Scientist: What is the target?

Colleague: A DUF3372 domain-containing protein from a Pseudomonadota bacterium, possibly just one domain of it. The site spans a strand and the neighbouring helices and loops.

Scientist: Here is the target sequence: MNQAFLDLIRIRKESPLFRLRTGDEINARVHFLETELGSAQPPGLLIMEVVDEAAGANLDPRFTRMLVALNVTNETMNFSHASFTGANLEKLYGKGAFAQEGGSGALNLPPRSITIWGQR

And the starting antibody Fv: VH: QVQLQESGPGLVKPSETLSLTCTVSGGSIRSGYYYWGWIRQPPGKGLEWIGSIYYRGITKYNPSLKSRVTISVDTSKNQFSLKMNSMTAADTAVYYCARVHDHFIYTKGFAHFVYFDYWGQGTLVTVSS VL: QSALTQPPSVSGAPGQRVAISCTGSSANNLKGKYVHWYQQLPRTAPKLLIYGNSNRPSGVPDRFSGSQSGTSASLVITGLQPEDEADYFCQSYDSSANVVVFGTGTKVTVL

Colleague: Numbering runs sequentially along each chain. Antibody residues are marked heavy or light, and the rest are the target's. Nothing here is measured: every structure and binding effect is a model's prediction. Each mutant is compared with the reference, the best design so far.

Scientist: In CDR-H1, heavy Y33 hydrogen-bonds to E49 and rests against H81, while heavy Y34 grazes A82. Is binding worse or better with heavy Y33F and Y34F?

Colleague: Worse, as predicted. Heavy F33 adds contact with L33 and E36 but cannot hydrogen-bond to E49. A wholly nonpolar ring may sit poorly between glutamates, though either mutation could be responsible.

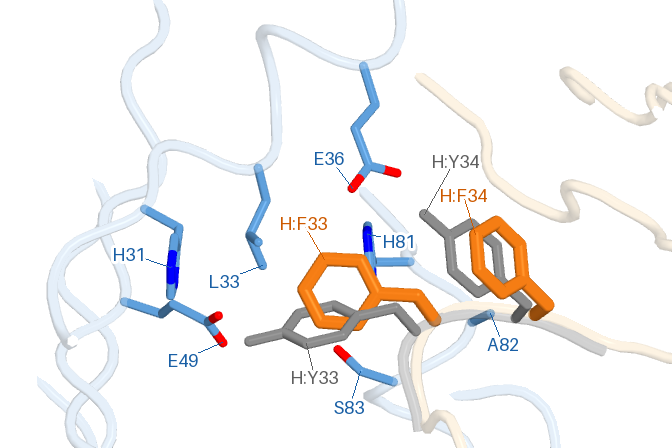
Heavy Y33F and Y34F near E36, E49, H81 and A82, with old side chains gray, new ones orange and target residues blue. Each close-up shows one of several predicted models, with close polar atoms joined by dashes; the text follows the consensus of the predictions, so the two can differ.

Scientist: Heavy K60 hydrogen-bonds to S104, and light N55 to the side chain and backbone of S39. How do heavy K60S and light N55L affect affinity?

Colleague: Predicted affinity decreases. Those bonds disappear, and light Y34 leaves A40. Leucine still touches S39, but this polar loop probably suits an amide better.

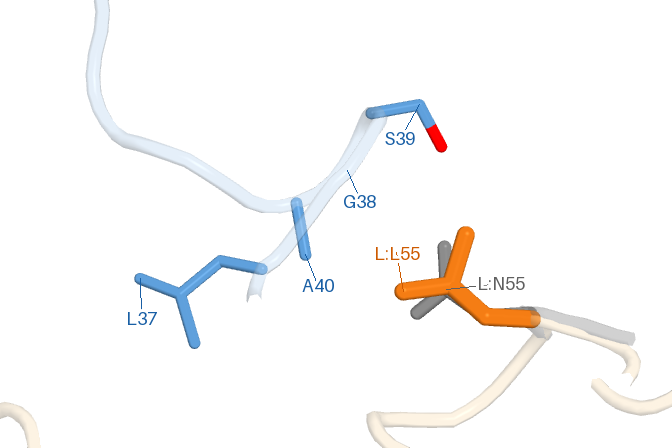
Light N55L beside G38, S39 and A40.

Scientist: In CDR-H3, heavy F104 lies against S80 and A106, and heavy Y115 brushes E36. Do heavy F104L and Y115E weaken the hold?

Colleague: Yes, the modelled hold is reduced. Leucine keeps the backbone bond to S80 but loses the packing. Heavy E115 makes no lasting contact, perhaps repelled by E36.

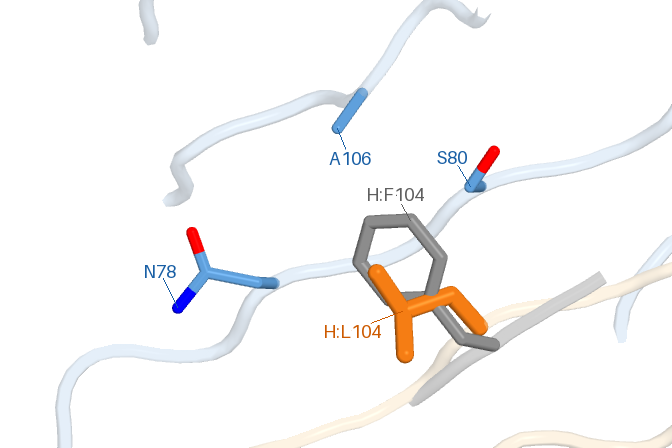
Heavy F104L with N78, S80 and A106.

Scientist: Suppose heavy F104L comes with heavy K60R, at the lysine bonded to S104. Does that retain, exceed or fall short of the reference's binding?

Colleague: It is predicted to fall short. Arginine preserves the S104 bond, while leucine again loses the packing and heavy I105 leaves F79. That points to heavy F104L without isolating it.

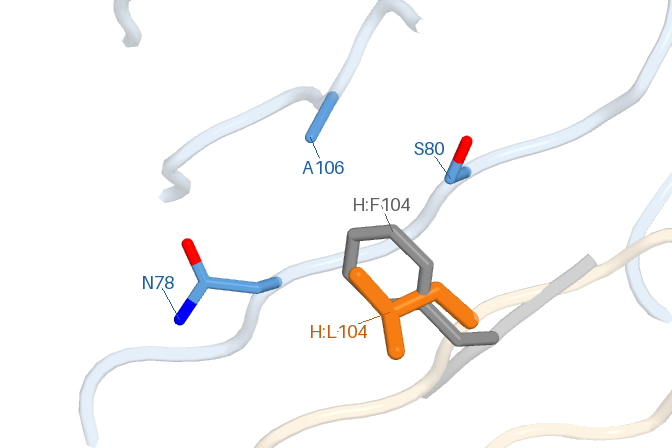
Heavy F104L beside S80 and A106.

Scientist: Heavy R56 skims T85, G86 and Q119, and heavy Y106 packs against N78 and bonds to it through its backbone. Worse or better with heavy R56Y and Y106S?

Colleague: Neither; predicted binding is about unchanged, so the reference stays. Heavy Y56 remains peripheral. Serine keeps the backbone-to-backbone bond with N78, suggesting the ring is dispensable.

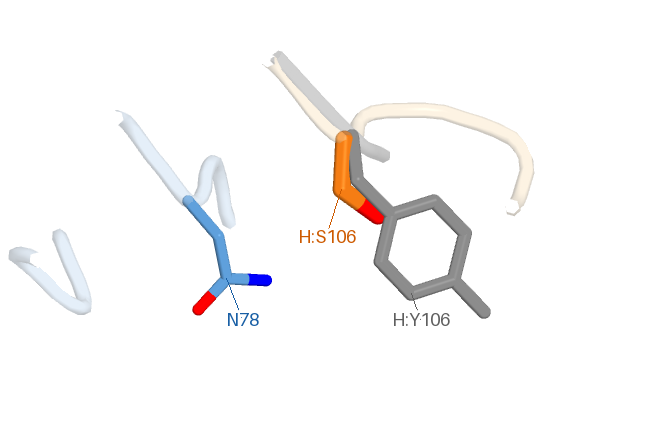
Heavy Y106S next to N78.

Scientist: Heavy G32 shares a backbone bond with S83, and heavy Y33 contacts E49 and H81. What do heavy G32F and Y33Q do to affinity?

Colleague: Computed affinity drops sharply. Phenylalanine keeps the bond and leans on S83, while glutamine touches H81 but loses E49. Glycine allows backbone shapes that other residues resist, so the loop may be strained.

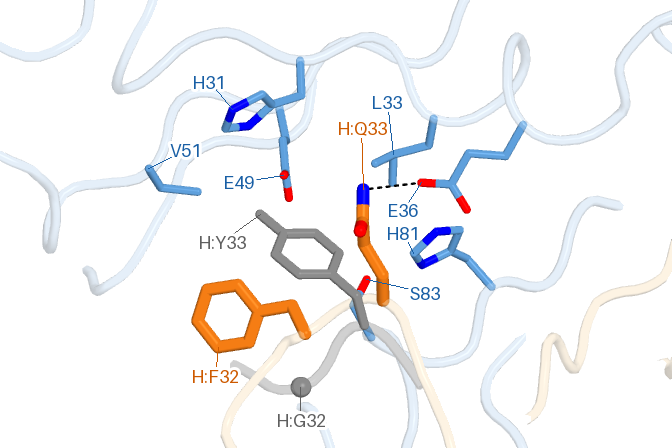
Heavy G32F and Y33Q near E49, H81 and S83.

Scientist: Heavy I58 touches T85 and G103. Heavy H103 rests on H81 and hydrogen-bonds to E36 and the A82 backbone. Do heavy I58Q and H103V loosen the hold?

Colleague: No, the predicted hold becomes firmer, and this mutant is the new reference. Glutamine keeps only T85. Valine gives up the hydrogen bonds but nestles against E36, L37 and F79, and heavy H101 now meets E36. This largely hydrophobic patch plausibly prefers a compact nonpolar residue, though the mutations share the credit.

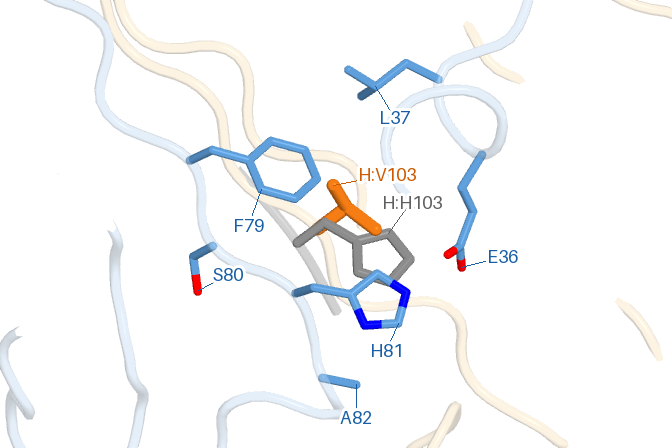
Heavy H103V among E36, L37, F79 and H81.

Scientist: Heavy G32 now only grazes A82 and S83, while heavy Y54 in CDR-H2 covers both and T85. Do heavy G32L and Y54N match, exceed or fall short of the reference?

Colleague: They fall far short in the prediction. The model cannot place the antibody with confidence, so there are no reliable contacts to explain why.

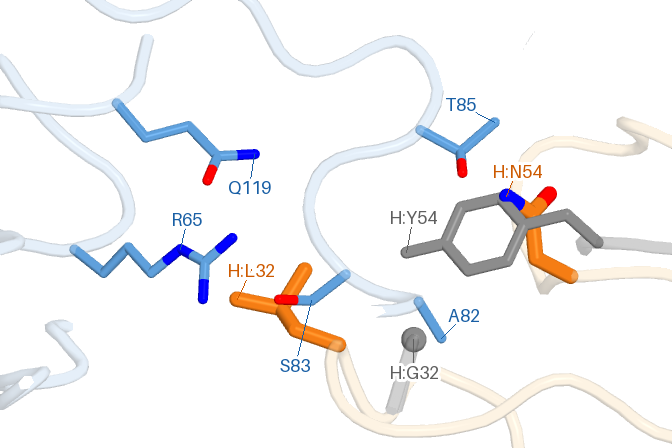
Heavy G32L and Y54N with A82, S83 and T85.

Scientist: Heavy F104 sits on S80, and heavy K108 forms a salt bridge with E75. Is binding worse or better with heavy F104I and K108R?

Colleague: Neither, according to the model, and the reference stands. Isoleucine keeps both the bond and the packing at S80, so an aromatic ring seems unnecessary. Arginine loses E75, suggesting that bridge adds little.

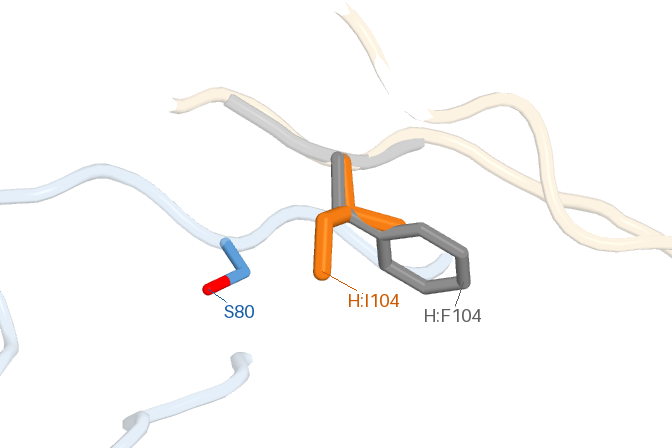
Heavy F104I against S80.

Scientist: Heavy Y33 still engages E49 and H81, and light Y51, in the framework, brushes E36 and G38. What is the effect of heavy Y33S and light Y51F?

Colleague: Predicted affinity increases, making this the reference. Serine hardly touches the target, light F51 settles on G38, heavy V103 gains H81, and heavy I105 gains M77 and F79. The E49 bond is expendable here, as are those from heavy K60 to S104 and light S54 to S39. Removing bulk may let CDR-H3 seat more closely, but neither mutation is isolated.

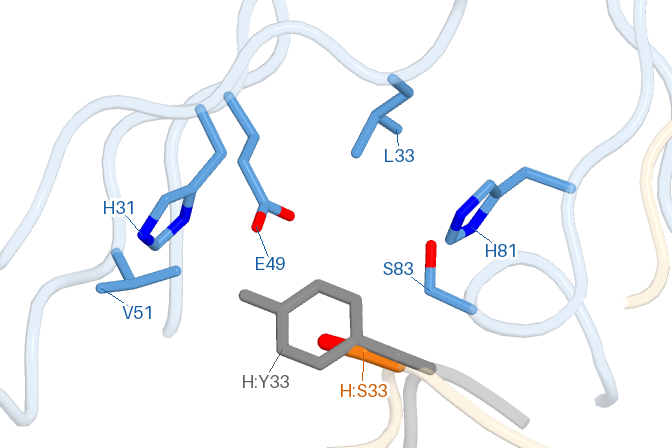
Heavy Y33S near E49, H81 and S83.

Scientist: With heavy G32 skimming A82 and S83 and heavy F104 on S80, do heavy G32F and F104N reduce the hold?

Colleague: Yes, it is expected to weaken. Heavy F32 reaches V51 and R65 and bonds to the S83 backbone, but asparagine keeps only its backbone bond to S80. Light F51 leaves G38, and light N55 loses a bond to S39. The new bulk may shift the antibody, or the lost packing may be the cost.

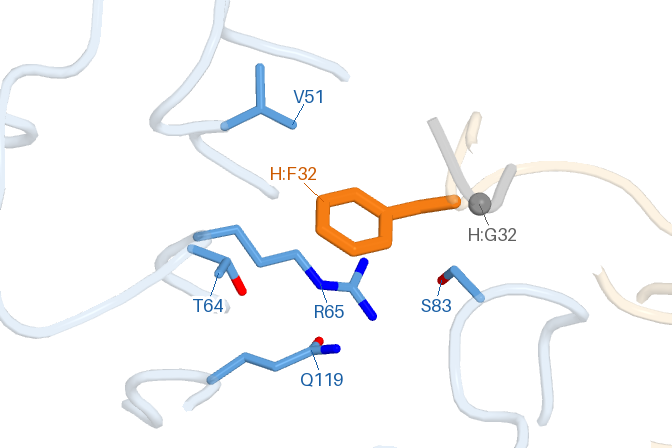
Heavy G32F near V51, R65 and S83.

Scientist: Heavy Y54 spans A82, S83 and T85, and heavy Q58 touches T85. Where do heavy Y54L and Q58L stand against the reference?

Colleague: Their predicted binding falls short. Both leucines touch T85, but the cover over A82 and S83 is gone, and heavy Y35 loses its hydrogen bond and packing with T85. A broad ring probably fits these small residues better.

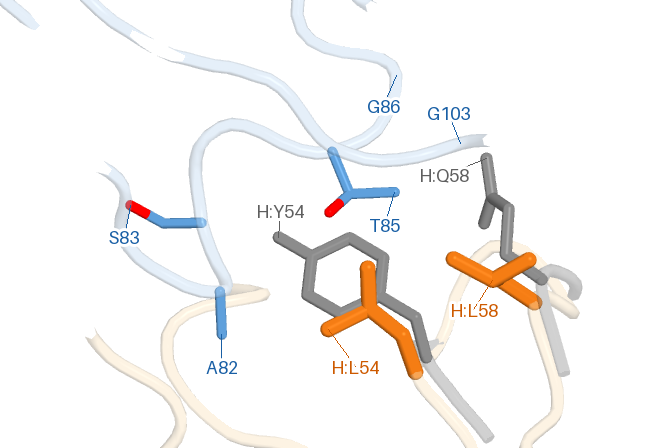
Heavy Y54L and Q58L around A82, S83 and T85.

Scientist: Heavy Y106 bonds to the N78 backbone, and heavy T107 lightly touches E75, T76 and M77. Worse or better with heavy Y106S and T107V?

Colleague: Neither; modelled binding is much the same, and these are not kept. Serine again preserves the backbone bond. Valine packs against E75 and M77 without evident benefit.

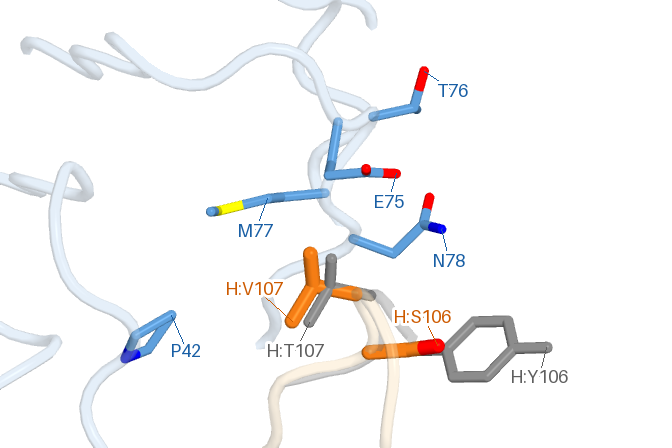
Heavy Y106S and T107V beside E75, M77 and N78.

Scientist: Heavy G32 grazes A82 and S83, and heavy Y34 grazes A82. How do heavy G32K and Y34V change affinity?

Colleague: Predicted affinity falls steeply. Valine still only brushes A82. Lysine bonds to the S83 backbone but brings its positive charge near R65, while heavy V103 loses E36 and H81. Repulsion may contribute, but uncharged replacements also fare poorly, suggesting a need for glycine itself, though it never changes alone.

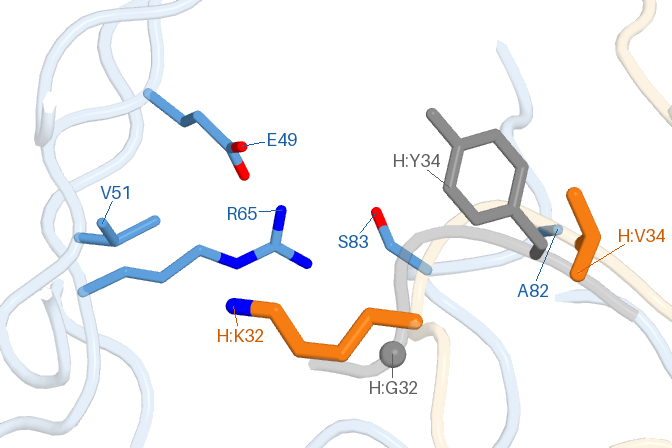
Heavy G32K and Y34V near R65, A82 and S83.

Scientist: Which design is best overall?

Colleague: The one carrying heavy Y33S, I58Q and H103V with light Y51F. Its predicted binding is far better than the start's, with a confidently modelled interface.

Its sequence is: VH: QVQLQESGPGLVKPSETLSLTCTVSGGSIRSGSYYWGWIRQPPGKGLEWIGSIYYRGQTKYNPSLKSRVTISVDTSKNQFSLKMNSMTAADTAVYYCARVHDVFIYTKGFAHFVYFDYWGQGTLVTVSS VL: QSALTQPPSVSGAPGQRVAISCTGSSANNLKGKYVHWYQQLPRTAPKLLIFGNSNRPSGVPDRFSGSQSGTSASLVITGLQPEDEADYFCQSYDSSANVVVFGTGTKVTVL

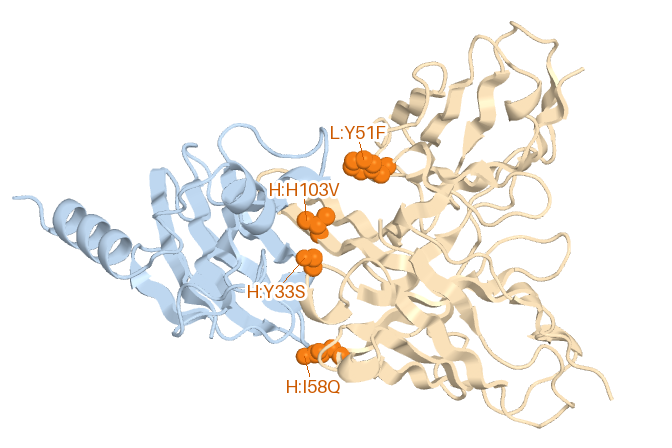
The final complex, with the target pale blue, the antibody pale orange and side chains that differ from the start as orange spheres.

Scientist: So what does this target want?

Colleague: The predictions favor a CDR-H3 whose backbone pairs with A82, S80 and N78 through heavy 102, 104 and 106. Nonpolar side chains at heavy 103, 105 and 113 gather around L37, with the first two reaching F79. Heavy 104 suits phenylalanine or isoleucine, while heavy 106 tolerates serine.

On either side, they favor tyrosines at heavy 35 and 54 over A82 and T85, a small residue at heavy 33, phenylalanine at light 51 against G38, and an amide at light 55 for S39. They argue against replacing heavy G32 with anything bulky or positive, shrinking heavy Y54, or giving up the packing on S80. Since the mutations come in pairs, each single-position preference remains an inference.